# Mutating a minibinder against XisI

Target, the XisI protein from an unclassified Alkalinema: MDRVNEYRTIIQRVMADYYQLYSRSRNPDLETLLLCDGSQDQYLLMRLGWDGDRRVNRNVIHLRLRDGKVWVEEDWTEQGVATDLLAAGVEREAIVLGFQPPHVREFTEFAAV

Starting design, an 86-residue minibinder: MSKEKEIIVDVMMSLAEELGEEYGGNEVLEEAAEEVLQAVEEGASNEEIIYVFLKKMQEYAAAVSVDFQKIRREFKSMLREELAAQ

Here is the predicted structure of the unmutated complex.
Amino acid sequence: MDRVNEYRTIIQRVMADYYQLYSRSRNPDLETLLLCDGSQDQYLLMRLGWDGDRRVNRNVIHLRLRDGKVWVEEDWTEQGVATDLLAAGVEREAIVLGFQPPHVREFTEFAAV
Amino acid sequence: MSKEKEIIVDVMMSLAEELGEEYGGNEVLEEAAEEVLQAVEEGASNEEIIYVFLKKMQEYAAAVSVDFQKIRREFKSMLREELAAQ
């Protein structure tokens, strides 16, 4: 299995675990959706619905594969999904925190690009 | 407002004060406080209030060139400690 295909497998596993975690919510007006598109390598965990009178329509996690690396485009998890990617075997140098400006990425433990 | 929600908001305000002292205050920190209190007034769940706060903290982190992960970890640590003290 080449390295990019290995990352797809890891992403799918990590995202499935988060989907199960968020789907335990008891709020009947909020849905959790897992959207995986292997053709464009976009992986979204979404919250959709209503929190009382507040509209909820957002990604909790948005991961993508780009130029052989895992880009974290959105991440509202408690500990940060990059921790889970590292634990699952994605190298630190293959993770980019896309939600941060390029100049800030140089101060992180992850790749800048 | 529930006791848990009060603790969450108190931690948010404490963290915002610490960030302002360390990296400088700006309008984003003031907006964070306003948006959190508005969400509380509207009856938002704890999950939504935390999202509102962290979204503003990500904006603040970018503005002052700080790693947002550091802020997220500090918030989690402070909140865990305060909730455990109950």

All structures and effects on binding here are computed, not measured.

Binder helices 3 and 4 meet the target around Trp76 and Phe99. The target offers acidic Glu74, Asp75 and Glu78 nearby, while its Arg47, Asp51, Arg54 and Arg58 face the junction of binder helices 2 and 3. Each round mutates the template, the best design so far.

Round 1. Y51N+D67N replaces a helix 3 tyrosine lying against target Arg58 and Trp76, and a loop aspartate touching target Gln100 and Thr108. Predicted binding drops sharply. No reliable pose emerges, so contacts cannot apportion the blame.

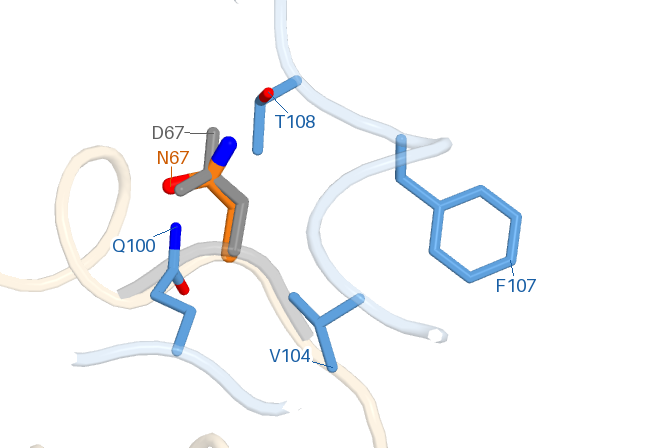
D67N overlaid on the template's pose near target Gln100 and Thr108, with the old side chain gray, the new orange and target residues blue. Each close-up shows one of several predicted models, with close polar atoms joined by dashes; the text counts only contacts that most of the models share.

Round 2. R72K changes a helix 4 arginine that pairs with target Asp75 and hydrogen-bonds to the Asp75 and Thr77 backbone. One would expect much weaker binding than the template's. The variant cannot be placed confidently; lysine keeps the charge but probably cannot reproduce arginine's spread of hydrogen bonds.

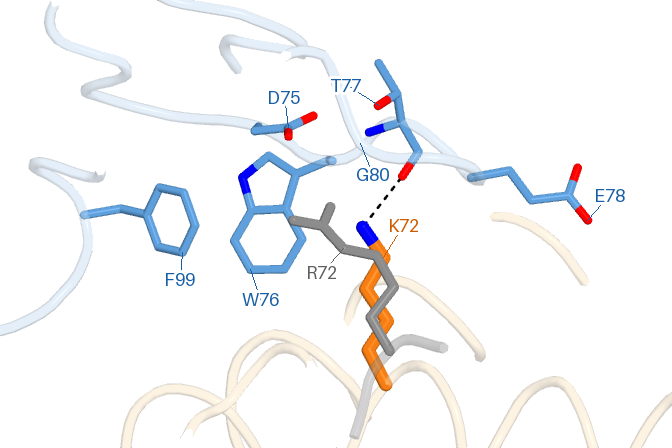
R72K beside target Asp75, Trp76 and Thr77.

Round 3. Y51R puts a positive charge where the ring meets target Arg58 and Trp76. The variant is modelled as a far weaker binder, with no dependable pose. Lost aromatic packing and repulsion from target Arg58 are plausible causes.

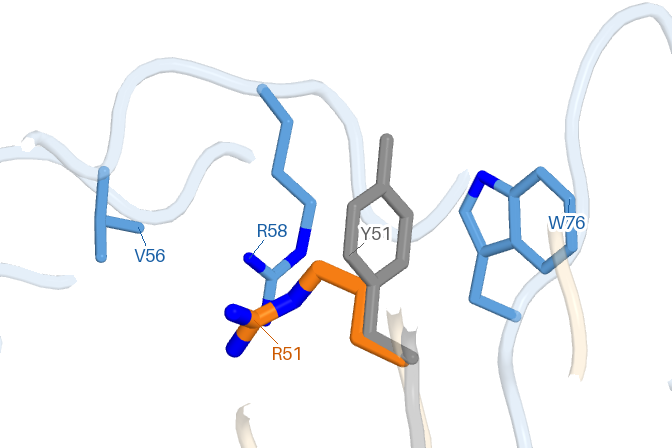
Y51R overlaid on the template's pose near target Val56, Arg58 and Trp76.

Round 4. Q58R replaces a helix 3 glutamine resting on target Trp76 and Phe99. It makes a better predicted binder and enters the template. Arginine keeps both aromatic contacts and adds a salt bridge to target Glu74, the likely source of the gain. Binder Ala62 also gains a backbone hydrogen bond to target His103.

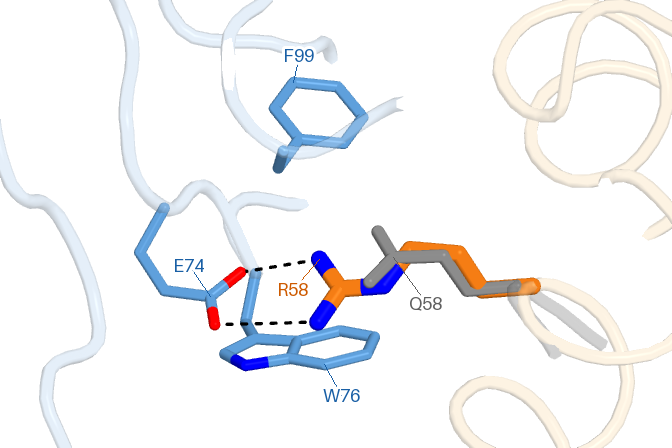
Q58R with target Glu74, Trp76 and Phe99.

Round 5. R58Y exchanges that arginine, paired with target Glu74, for a ring. Computed affinity falls steeply. Tyrosine still touches target Trp76 and Phe99 and hydrogen-bonds to the latter's backbone, apparently poor compensation for the salt bridge.

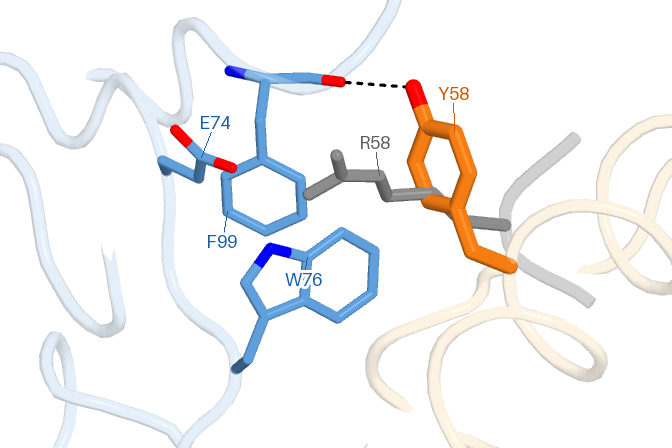
R58Y with target Glu74, Trp76 and Phe99.

Round 6. A44L+E48W enlarges a loop alanine grazing target Asp51 and Arg54, and a helix 3 glutamate that sits by target Asp51 and pairs with target Arg58. Incorporating both is predicted to reduce affinity greatly. Both new side chains contact target Arg54, but the glutamate's salt bridge and binder Ser45's backbone bond to target Asp51 disappear, which may explain the loss.

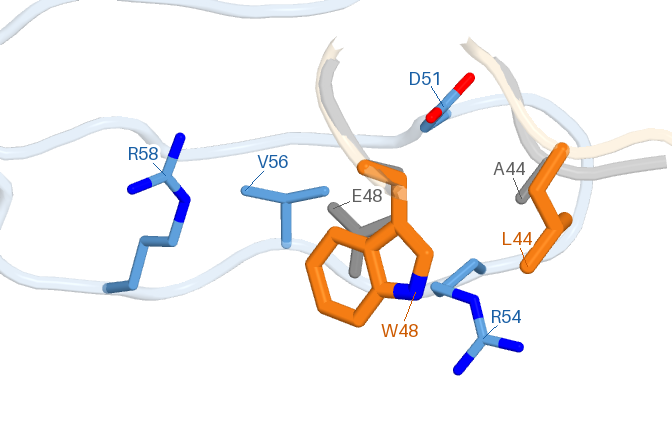
A44L+E48W among target Asp51, Arg54, Val56 and Arg58.

Round 7. A44L+K76F combines the same loop mutation with replacement of a helix 4 lysine hydrogen-bonded to target Gln79. Modelled binding moves upward, and both mutations join the template. Binder Leu44 lies against target Asp51 and Arg54, and binder Phe76 against target Glu78. Covering the carbon portions of these charged residues may help, though neither mutation is isolated. Leucine's presence here points to E48W as round 6's likelier problem.

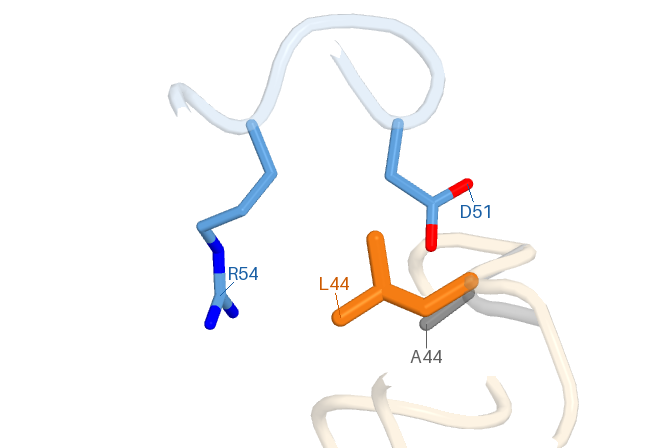
A44L beside target Asp51 and Arg54.

Round 8. L54F+A62M alters two helix 3 residues, a leucine skimming target Trp76 and an alanine contacting target Pro101 and His103. The variant is expected to bind more weakly than the template. Neither larger side chain finds a new partner, and binder Arg72 loses its bonds to target Asp75, suggesting an indirect cost of the bulk.

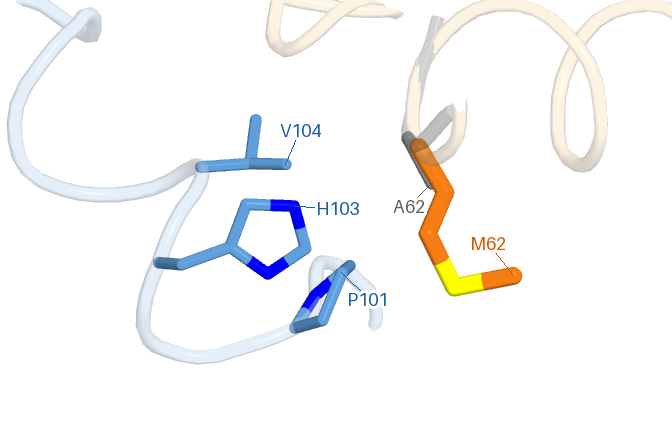
A62M near target Pro101, His103 and Val104.

Round 9. R58Q+S65I reverts the arginine paired with target Glu74 and replaces a loop serine just reaching target His103, Val104 and Phe107. The result is a weaker predicted binder. Isoleucine settles against target His103 and Phe107, but the salt bridge is gone, which round 4 suggests is costly.

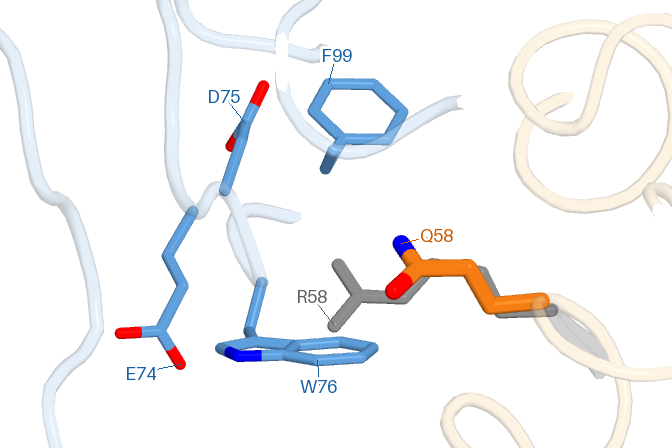
R58Q with target Glu74, Trp76 and Phe99.

Round 10. S45Y replaces a loop serine that hydrogen-bonds to target Asp51 through both backbone and side chain. It makes a roughly equivalent binder in the model, so the template stays. Tyrosine keeps the backbone bond and reaches target Asn27 and Leu30, perhaps offsetting the lost side-chain bond.

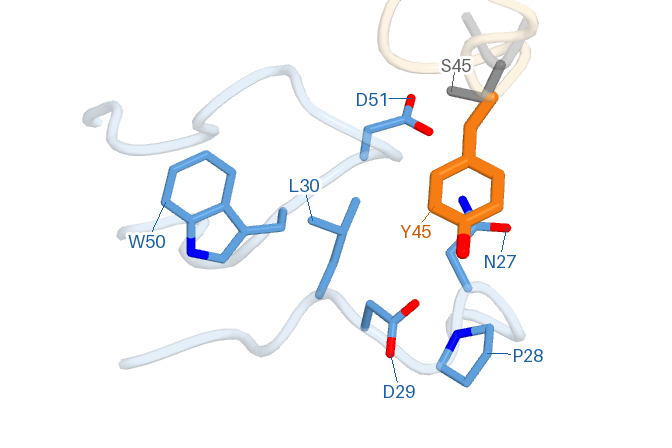
S45Y near target Asn27, Leu30 and Asp51.

Round 11. R58Y again removes the partner of target Glu74, now in the template carrying Leu44 and Phe76. Predicted affinity falls heavily. Tyrosine makes the same contacts as in round 5, reinforcing the inference that this position benefits from charge.

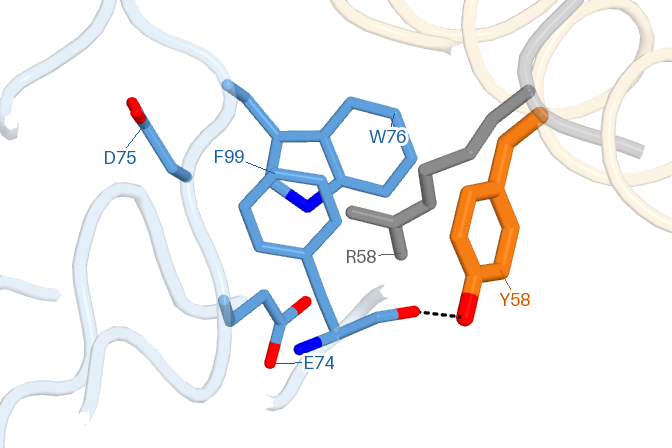
R58Y amid target Glu74, Asp75, Trp76 and Phe99.

Round 12. F68Q replaces a helix 4 phenylalanine whose ring touches target Trp76 and whose backbone bonds to target Gln100. This is expected to reduce affinity. Glutamine retains the backbone bond and contacts target Phe99 and Gln100 but leaves Trp76, so aromatic packing probably matters here.

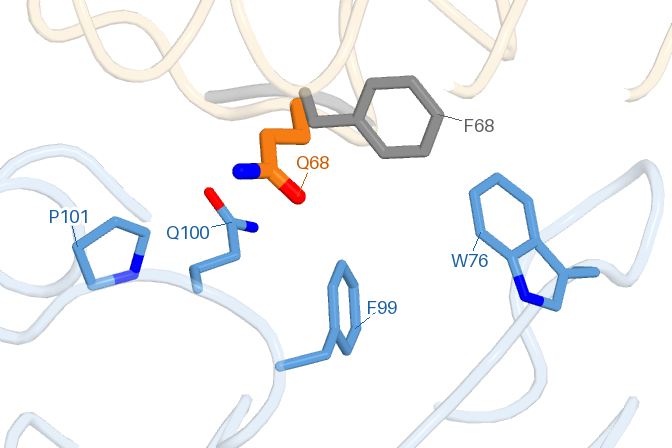
F68Q among target Trp76, Phe99 and Gln100.

Round 13. L44V+Y51S shortens the leucine on target Asp51 and Arg54 and the tyrosine on target Arg58 and Trp76. Modelled binding moves downward. Valine keeps only Arg54, while serine hydrogen-bonds to target Arg58 but misses Trp76. Either loss of packing could be responsible.

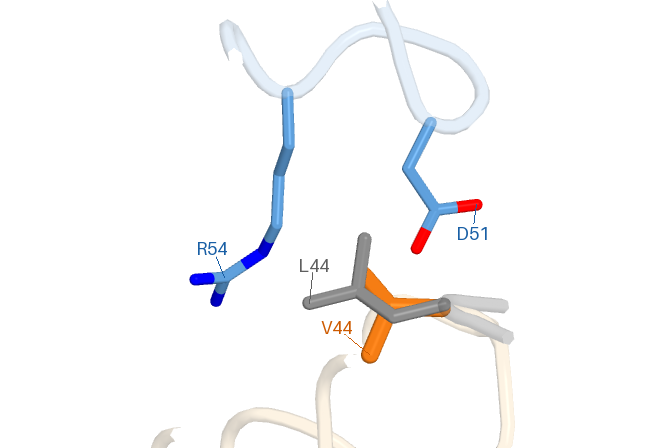
L44V beside target Asp51 and Arg54.

Round 14. Q69L makes a helix 4 residue touching target Leu97 nonpolar. One would expect looser binding than the template's. Leucine keeps that contact and adds target Phe99, so the contacts do not explain the decline.

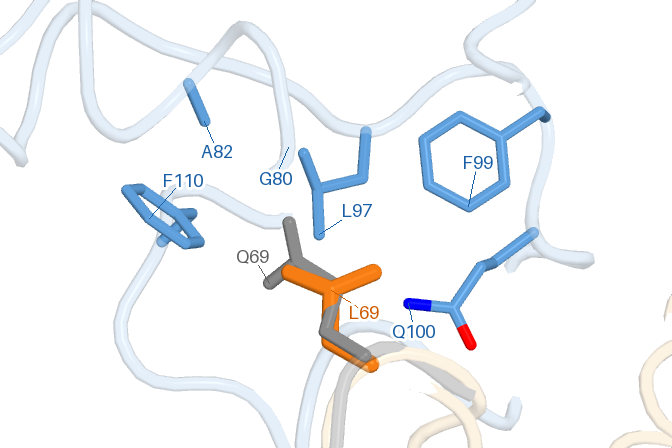
Q69L near target Leu97, Phe99 and Phe110.

Round 15. S65L+F76N changes the serine at the fringe of target His103, Val104 and Phe107, and the phenylalanine on target Glu78. The variant is computed to be a weaker binder. Leucine meets Phe107, and asparagine stays on Glu78, adding a bond to its backbone. The cost may lie elsewhere: binder Leu44 leaves target Asp51, and binder Ala62 loses its bond to target His103.

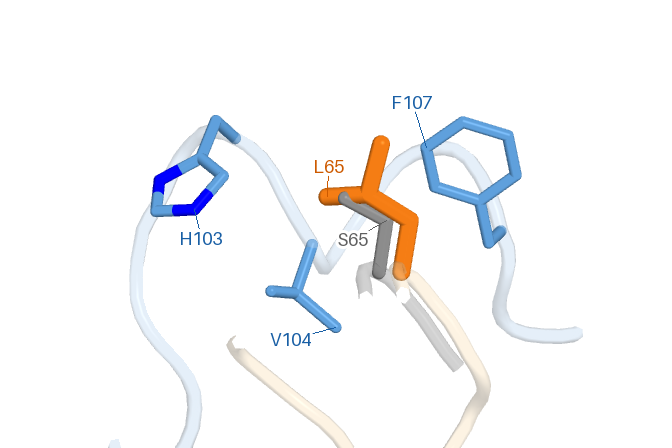
S65L near target His103, Val104 and Phe107.

Round 16. R58Y+F68Y replaces two residues lying on target Trp76, the first also paired with target Glu74. This makes a far poorer predicted binder. Both tyrosines contact target Trp76 and Phe99, but the salt bridge is absent. R58Y alone could account for the drop, leaving the effect of F68Y unresolved.

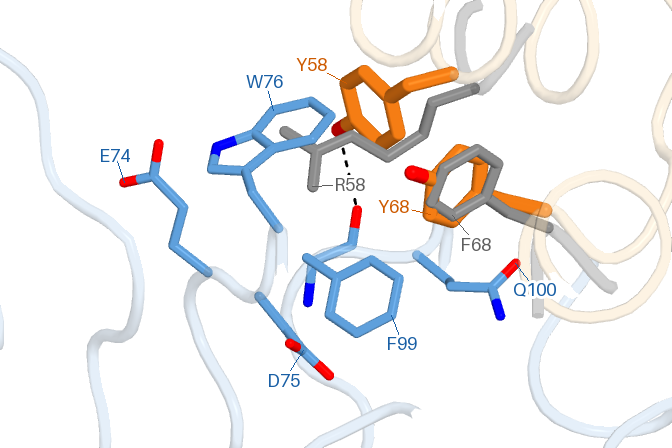
R58Y+F68Y with target Glu74, Trp76, Phe99 and Gln100.

Round 17. D67E lengthens the loop aspartate that hydrogen-bonds to target Gln100 and touches target Thr108. Computed affinity falls. Glutamate rests on target Phe107 and Thr108 without the Gln100 bond. With charge unchanged, side-chain length seems to matter.

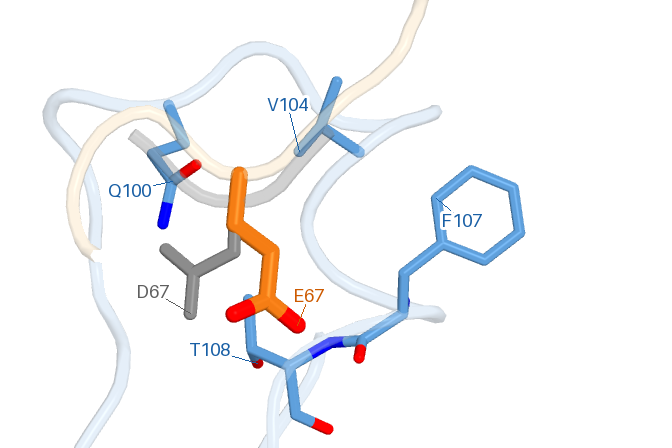
D67E near target Gln100, Phe107 and Thr108.

Round 18. E48Q+Q69M neutralizes the glutamate contacting target Asp51, Val56 and Arg58, and replaces the glutamine on target Leu97. Together they are predicted to reduce affinity. Binder Gln48 escapes repulsion from Asp51 but keeps only a hydrogen bond to target Arg58, while methionine adds target Phe110. The lost salt bridge may be responsible, though round 14 shows that position 69 is also sensitive.

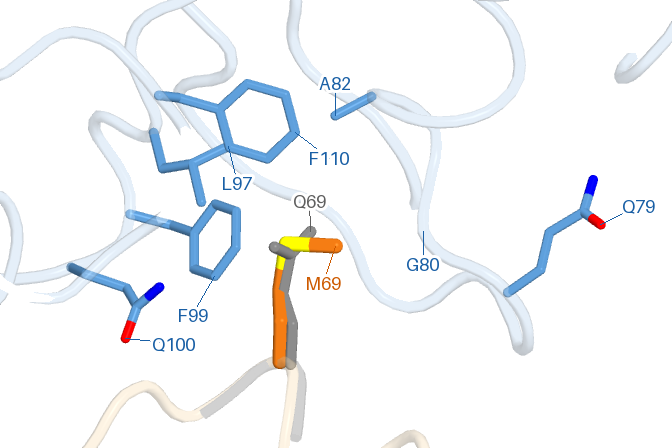
Q69M near target Leu97, Phe99 and Phe110.

Round 19. D67Q+R72Y replaces the aspartate bonded to target Gln100 and the arginine holding target Asp75 and Thr77. Per the model, binding moves sharply downward. Glutamine trades Gln100 for the backbone of target Phe107. Tyrosine lies along target Trp76, Thr77 and Glu78 and bonds to the backbone there, but cannot form the Asp75 salt bridge. Rounds 2 and 17 suggest that both mutations contribute.

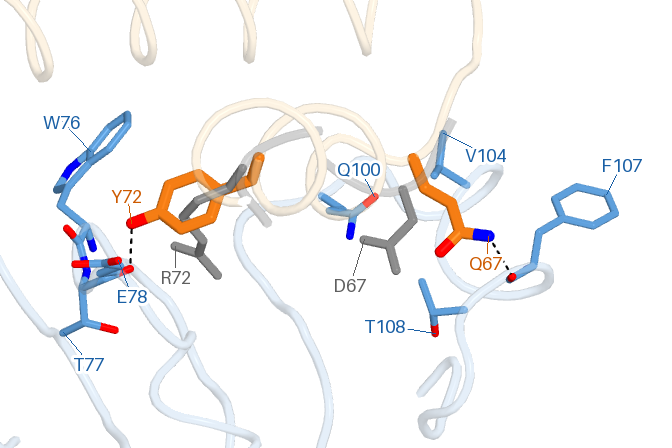
D67Q+R72Y with target Trp76, Thr77, Glu78, Gln100 and Phe107.

The best design carries A44L+Q58R+K76F. It has a confidently modelled interface and is predicted to bind far better than the starting design.

Final sequence: MSKEKEIIVDVMMSLAEELGEEYGGNEVLEEAAEEVLQAVEEGLSNEEIIYVFLKKMREYAAAVSVDFQKIRREFFSMLREELAAQ

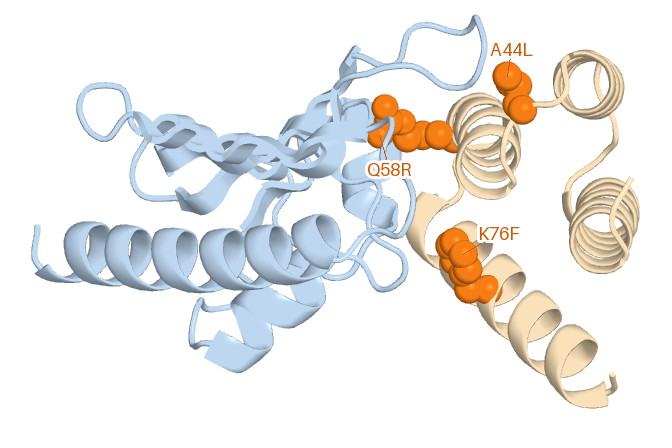
The final complex, target pale blue and binder pale orange, with the side chains of A44L, Q58R and K76F as orange spheres.

The predictions favor a binder that surrounds target Trp76 with packing and pairs with the charges nearby. Aromatic binder residues Tyr51 and Phe68 flank that ring. Arginine suits binder position 58, where it covers target Trp76 and Phe99 while reaching Glu74, and position 72, where it engages target Asp75 and the adjacent backbone.

Around this core, the predictions favor binder Glu48 opposite target Arg58, a short Asp67 for target Gln100, and Gln69 against target Leu97. The binder's hydrophobic Leu44 and Phe76 are favored as a pair, and position 45 accepts serine or tyrosine.

They disfavor tyrosine at binder position 58, lysine at 72, loss of the ring at 51 or 68, and a longer side chain at 67. Variants with extra bulk at 48, 54, 62 or 65 also fare worse, though each is seen only alongside another mutation. Added hydrophobic contact is best avoided where it costs an existing salt bridge.